# A minibinder at the surface of YgiN

The target was the quinol monooxygenase YgiN from Streptomyces.

Target sequence: MNTAATPYALLVRFTLRQGAETDFDALVSHTVSLIQEHEPKTLAYVVHHTDVPAERVFYELYHCRDAFDVHEQQPYIREFLAERGPLLACAPEVTELIPAAAAWQHDTPYCGVPVSDQRADGAVRP

Starting binder sequence: VPPPPKIPPGLSPRERREFLAERRELRRFGGPRFARHYRRDAADEGRPPPSDAEVERALAAWLDEQAPWIVARINGARPPR

In silico complex, binder last:
């Protein structure tokens, strides 16, 4: 990660239509696998369930704004954005975040996005 | 025979072309899911199955409701989603 880059981060809250949960989760699982394969500058893309059954919260962290723009232009992301629309009860709530502090563990299974220092210090799991 | 798209005012000719292209893409990839859930909702509510024409009108209305989101995308905007 270049120290001159300004990370770009989002928190996105989805409210799903009744009966759309399984379709949404399958679509997301497929999309996340493609992000993992093709987007080394999407540093984190974490999908959360909450205690509200029809709610999903995404935390998204990109190396910089250009990395977010690249992510948005991927064919599978354009398809995700179109396909998830009918599954939502309302427009997603988006909060832009300003990263202020972080701790990263290179070997944690929950931090699967390689960063340059992680690759230098250990194996990236395929 | 879907109704004509409702195009937001104030778009340049380039923005209008981009808006219509994004709307077509949204219909192409999102339309089948919309139709499936629209029919499922009718069945769940005990309503008769909607005709294809009714589904097409509902889809067109839903696409028109997406106009602010489409405009935000063509402008590279905030929020980006």
């Amino acid at each position: 990660m270049n120290t001159a880059a300004t990370p770009y981060a989002l928190l996105v809250r989805f409210t799903l239509r009744q009966g759309a949960e399984t379709d949404f989760d399958a679509l997301v699982s497929h999309t996340v696998s493609l992000i993992q394969e093709h987007e080394p500058k999407t540093l984190a893309y974490v999908v959360h369930h909450t205690d509200v059954p029809a709610e999903r919260v995404f935390y998204e962290l990109y190396h910089c704004r250009d990395a977010f723009d690249v992510h948005e232009q991927q064919p599978y992301i354009r398809e995700f954005l179109a396909e998830r629309g009918p599954l939502l009860a309302c427009a997603p709530e988006v909060t832009e975040l300003i990263p202020a502090a972080a701790a990263w563990q290179h070997d944690t299974p929950y931090c699967g996005v390689p960063v340059s220092d992680q690759r230098a210090d250990g194996a990236v799991r395929p | 025979v879907p109704p004509p798209p409702k195009i937001p005012p104030g778009l340049s000719p380039r923005e209008r072309r981009e808006f219509l292209a994004e709307r077509r893409e949204l219909r192409r990839f999102g339309g089948p899911r919309f139709a499936r859930h629209y029919r499922r909702d009718a069945a769940d509510e005990g309503r008769p199955p909607p005709s294809d024409a009714e589904v097409e009108r509902a889809l067109a209305a839903w696409l028109d409701e997406q106009a602010p989101w489409i405009v935000a995308r063509i402008n590279g905007a905030r929020p980006p989603r």

All complexes described here were modeled, and every binding outcome is a prediction drawn from them rather than a measurement.

## The first helix and the C-terminal loop

The first variant, D41E/R78G, changed one residue in the binder's first helix and one in its C-terminal loop, and came out ahead of the starting design in the prediction. The longer E41 kept the salt bridge that aspartate had made with target R17. Binder R78 had paired with target E96 but also lay near the like charge of target R65, and glycine gave up both interactions. Binder R40 meanwhile gained contact with target G19 and a hydrogen bond to the backbone of target Q18. Relief of repulsion may have helped, but neither change was tested alone. This variant became the parent, the design on which further changes were made.

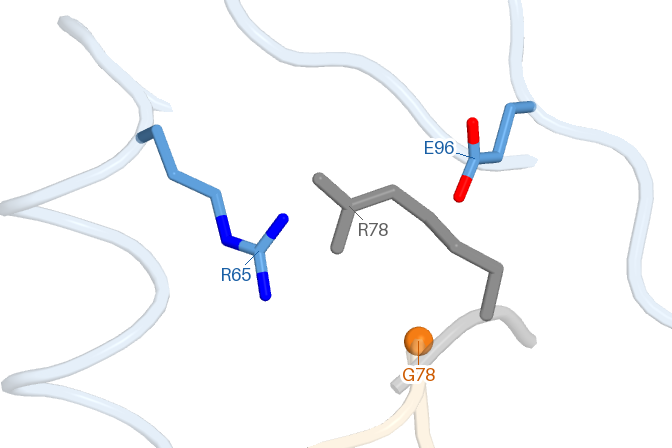
R78G is shown with target R65 and E96, with the old side chain in gray, the new residue in orange and the target residues in blue. In every panel, a dashed line is a polar contact in that particular model; only those that persist from model to model count as bonds in the text.

P79Y, in the same loop, left the prediction about level and was not kept. In the parent, proline rested against target L10, F68 and E96, whereas tyrosine retained only F68. An aromatic pairing may have made up for the narrower contact.

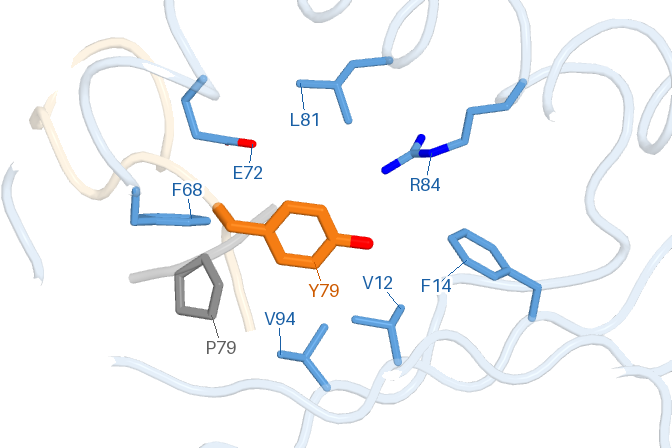
P79Y is shown among target residues including F68, L81 and V94.

## Along the target's R78 to L87 stretch

G30L, in the first helix, brought a large predicted loss and was discarded. Glycine had only grazed target A82, E83 and P86, and with leucine the binder could not be placed reliably. The helix probably passed too close to the target here to admit a bulky side chain.

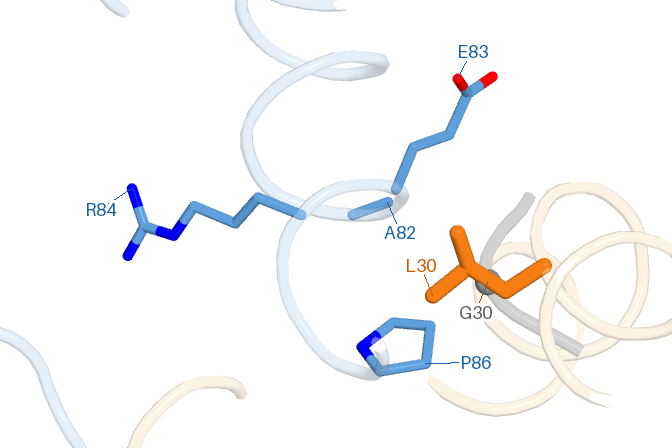
G30L is shown with target A82, E83, R84 and P86.

One helical turn along, F34S fell far behind the parent in the prediction. Phenylalanine had lain against target P86, a favorable meeting of an aromatic face and a proline ring. Small, polar serine presumably could not replace that surface, although the modeled complex was too uncertain to show its contacts. F34 stayed.

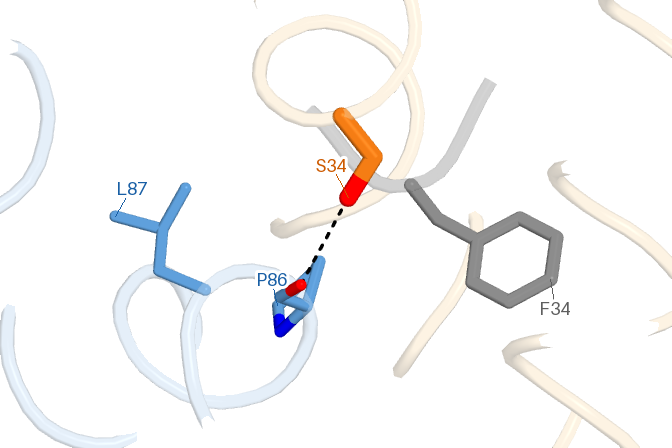
F34S is shown beside target P86 and L87.

E22I, earlier in the helix, gave a predicted gain and was carried forward. Glutamate had formed a salt bridge with target R78, while isoleucine made no lasting contact with the target. Elsewhere, binder R73 recovered a salt bridge to target E72 that had been present in the starting design. The benefit may have been indirect, since the contacts at position 22 did not explain it.

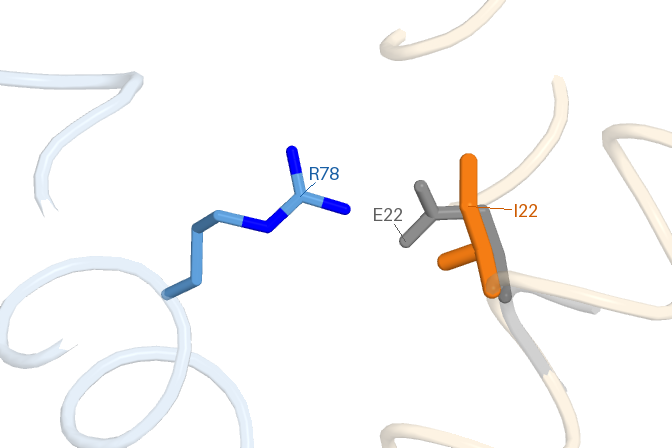
E22I is shown with target R78.

On this new parent, F34I produced a large predicted loss and was dropped. The phenylalanine had covered target P86, and without it no dependable binding arrangement emerged. As isoleucine is also nonpolar, hydrophobicity alone seemed insufficient.

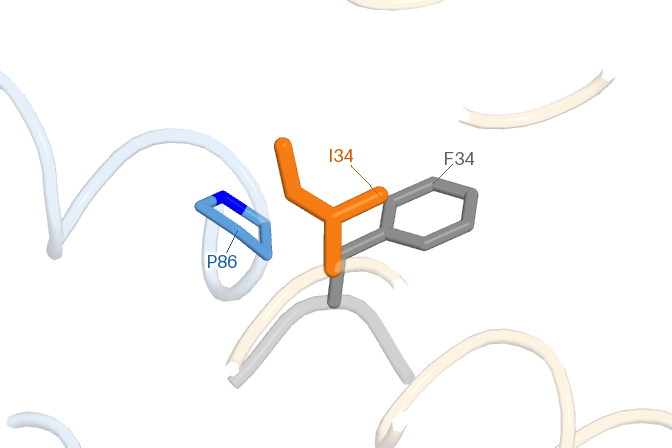
F34I is shown beside target P86.

F34V came out far behind in the prediction and was also set aside. The ring against target P86 was again gone, and the binder's placement was again uncertain. Taken together, serine, isoleucine and valine suggested that the site needed the size or flat face of phenylalanine.

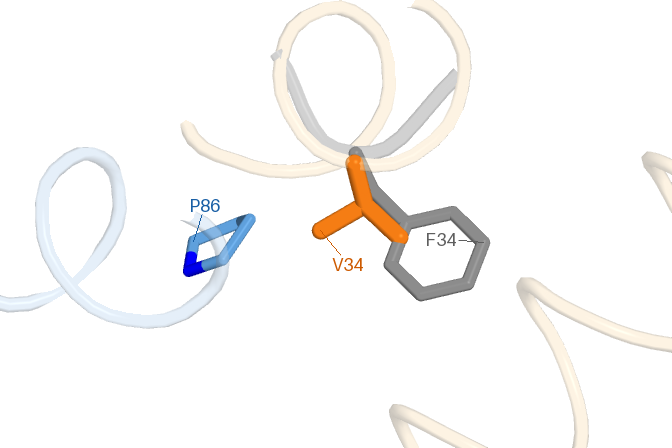
F34V, laid onto the parent's pose, is shown beside target P86.

## The second helix

W69F made little difference to the prediction, and the parent was retained. Tryptophan had leaned on target L81, whereas the smaller phenylalanine only brushed target L81 and R84. The bridge from binder R73 to target E72 also disappeared, so some loosening here appeared tolerable.

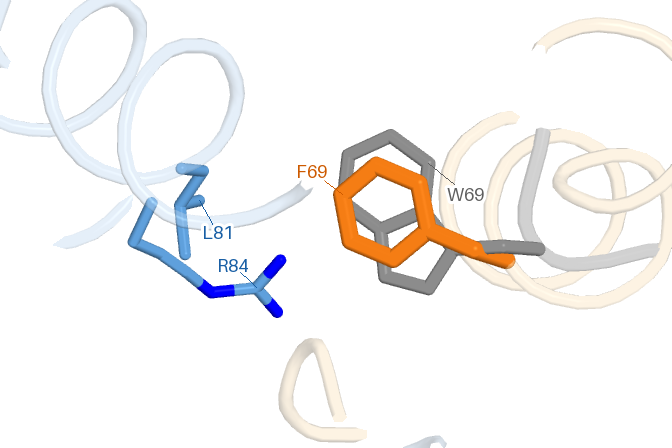
W69F is shown with target L81 and R84.

A turn further on, R73W led to a large predicted loss and was not adopted. The salt bridge with target E72 gave way to tryptophan contact with target R78, and binder R33 lost its bridge to target E83. Because W69F had shed the E72 bridge without penalty, that loss alone was an unlikely cause. The bulky ring may have disturbed the wider fit.

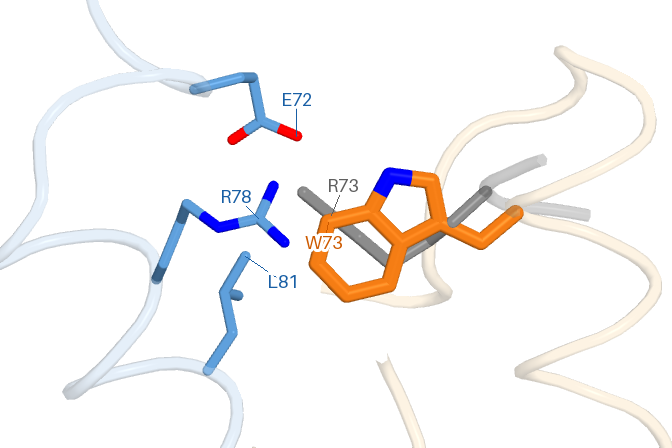
R73W is shown with target E72, R78 and L81.

## The ends and middle of the first helix

The charge reversal R40E, late in the first helix, came out behind in the prediction and was rejected. Arginine had touched target G19 and donated a hydrogen bond to the backbone of target Q18. Glutamate did neither, and a new hydrogen bond from binder R73 to the backbone of target E72 did not compensate. A negative charge may have been unwelcome in a region that included binder E41 and target D23.

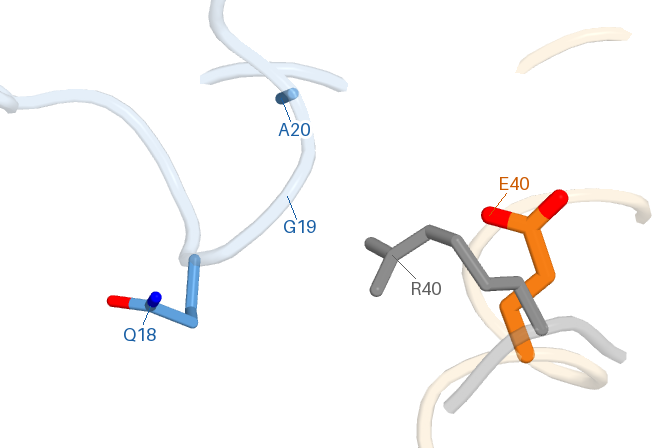
R40E is shown with target Q18, G19 and A20.

Toward the other end of the helix, E18Q was predicted to be neutral and was not kept. Neither side chain engaged the target persistently, consistent with a position outside the interface.

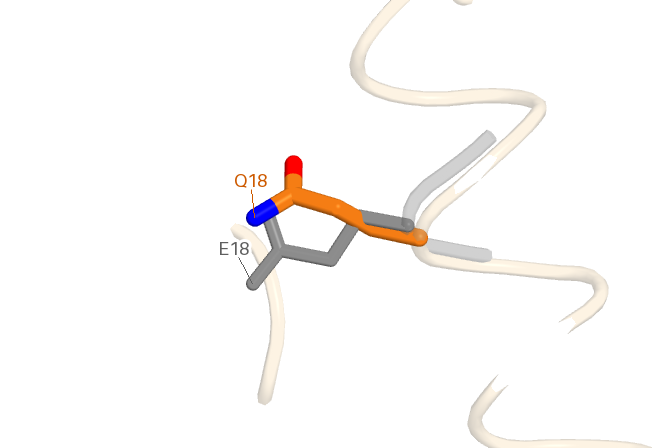
E18Q is shown with no target residue near enough to draw.

With G30F, the prediction dropped far below the parent, so glycine remained. Its glancing approach to target A82, E83 and P86 was replaced by a complex that could not be modeled with confidence. As with leucine, crowding was the likely cause.

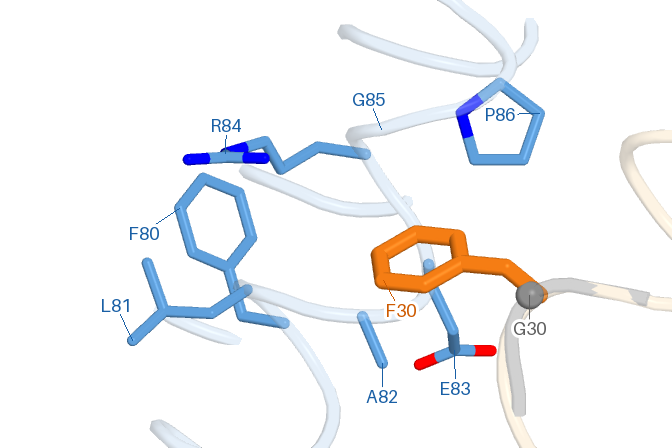
G30F, laid onto the parent's pose, is shown with target F80 through P86.

R33V, a turn along the same helix, yielded a predicted gain and entered the parent. Arginine had formed salt bridges with target D23 and E83 while lying against target E83, P86 and L87. Valine surrendered the bridges but preserved all of that packing. Exposed salt bridges often contribute little once desolvation and lost flexibility are paid for, so a compact nonpolar group may have covered the patch at lower cost.

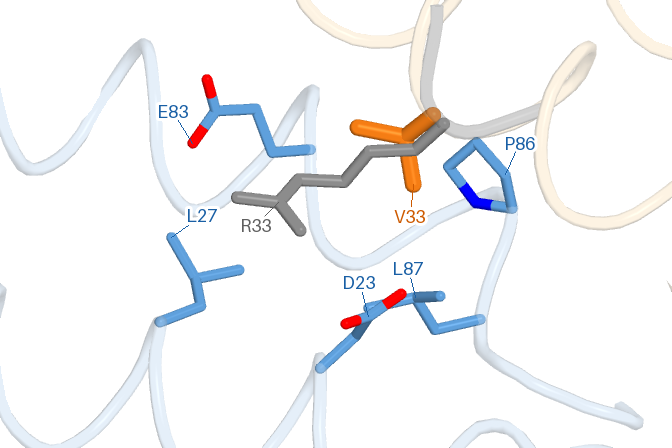
R33V is shown with target D23, L27, E83, P86 and L87.

Trimming that residue with V33A caused a large predicted loss, and valine was kept. Alanine still reached target P86 but no longer met E83 or L87. Since alanine generally suits a helix better than valine does, the result pointed to lost packing as the cause.

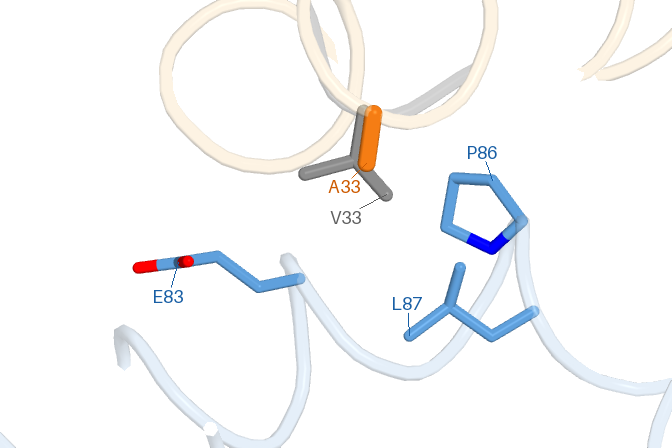
V33A is shown with target E83, P86 and L87.

Nearby, F29K came out behind in the prediction and went no further. Phenylalanine had rested on target E79. Lysine kept that contact, formed a salt bridge with the same residue and reached target A82, while binder R81 lost touch with target V94. The added contacts did not explain the outcome, though the aromatic surface may have been worth more than an ion pair.

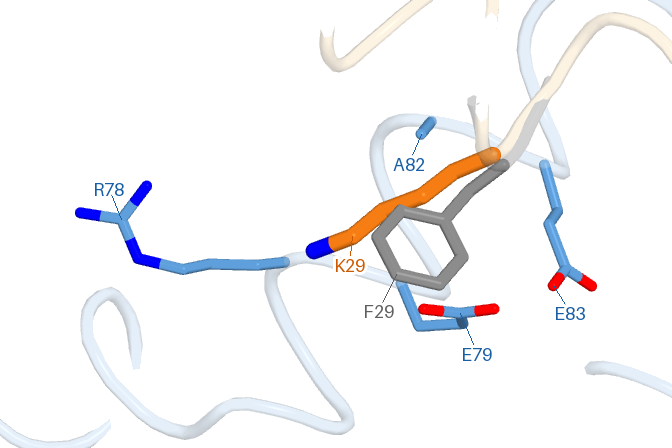
F29K is shown with target R78, E79, A82 and E83.

## The loop and the target's R17 to D23 edge

G76F, in the binder's C-terminal loop, gave neither a predicted gain nor a loss and was left out. Glycine had skimmed target R65, and phenylalanine found no stable partner. Binder R81 lost a backbone hydrogen bond with target R84 at no evident cost. Unlike G30, this glycine apparently had room around it.

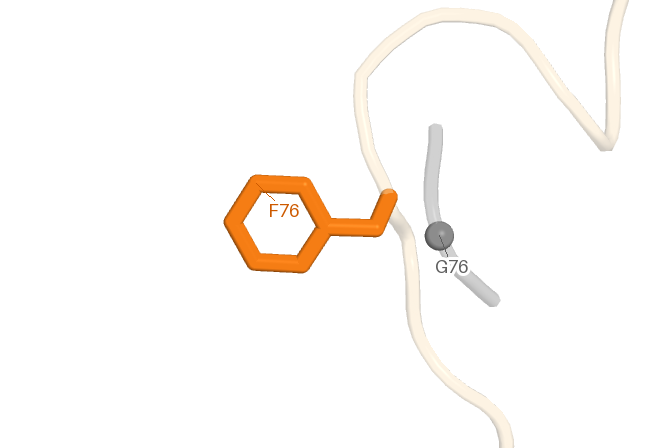
G76F is shown with no target residue near enough to draw.

Back in the first helix, H37Y ran even with the parent in the prediction, and histidine stayed. Both rings lay against target A20, D23 and L87 and hydrogen bonded to D23. Tyrosine also reached target R17, and binder R73 gained a hydrogen bond to the backbone of target E72, without apparent benefit. Either polar aromatic residue seemed able to fill the role.

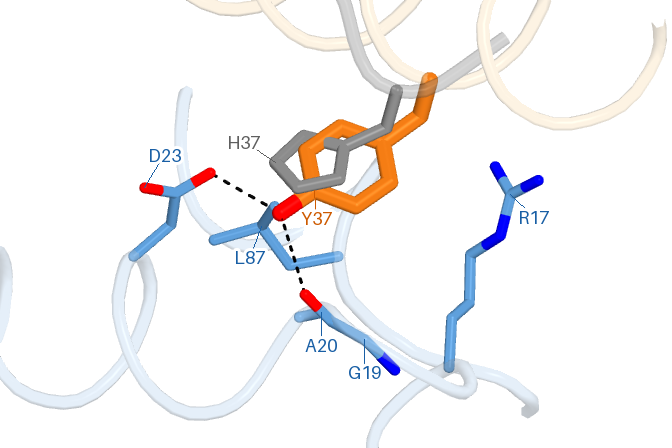
H37Y is shown with target R17, G19, A20, D23 and L87.

R40H, a turn away, left the prediction essentially unchanged and was not taken up. Histidine lost the contact with target G19 and the hydrogen bond to the backbone of target Q18, just as glutamate had. Although the parents differed, this suggested that the R40E penalty came more from negative charge than from missing contacts.

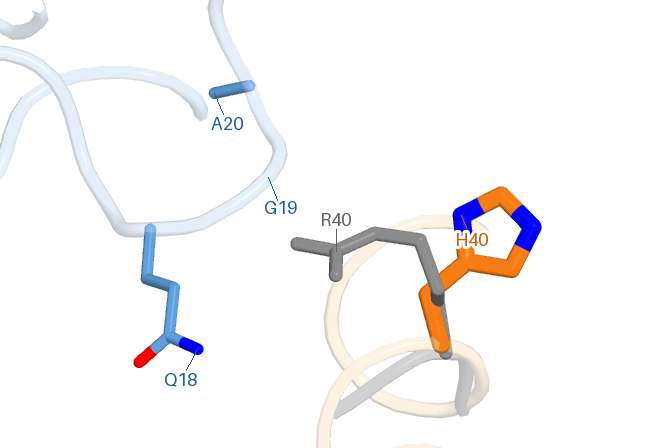
R40H is shown with target Q18, G19 and A20.

## The interface as a whole

The best design carried E22I/R33V/D41E/R78G. It came out far ahead of the starting design in the prediction, and its interface was modeled with confidence.

Final binder sequence: VPPPPKIPPGLSPRERREFLAIRRELRRFGGPVFARHYRREAADEGRPPPSDAEVERALAAWLDEQAPWIVARINGAGPPR

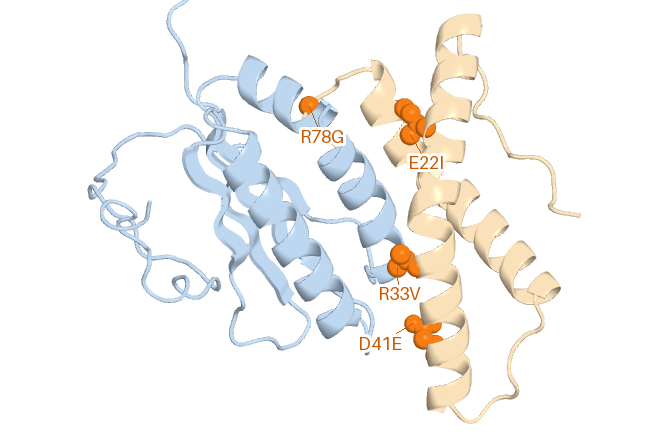
The final complex is shown with the target in pale blue, the binder in pale orange and the side chains that differ from the start as orange spheres.

The predictions favored a binder helix fitted closely against the target surface around P86. That fit called for glycine over bulky residues at binder position 30, an aromatic ring at 34, and a compact nonpolar side chain at 33 large enough to reach target E83 and L87. Alongside these, phenylalanine was preferred to lysine at 29 and isoleucine to glutamate at 22, while either histidine or tyrosine at 37 supplied a hydrogen bond to target D23.

Farther out, the predictions favored arginine or histidine over glutamate at binder position 40, arginine over tryptophan at 73, and E41 with G78 as a pair. Binder positions 18, 69, 76 and 79 tolerated the changes tried. The final model also had salt bridges from binder E25 to target R78, binder R36 to target D23 and binder R81 to target E60 and E72, with nonpolar contacts from binder L26 and W62, but none of these binder residues was varied. The changes to avoid, as predicted, were bulk at 30 or 73, removal of the ring at 29 or 34, too small a residue at 33 and negative charge at 40.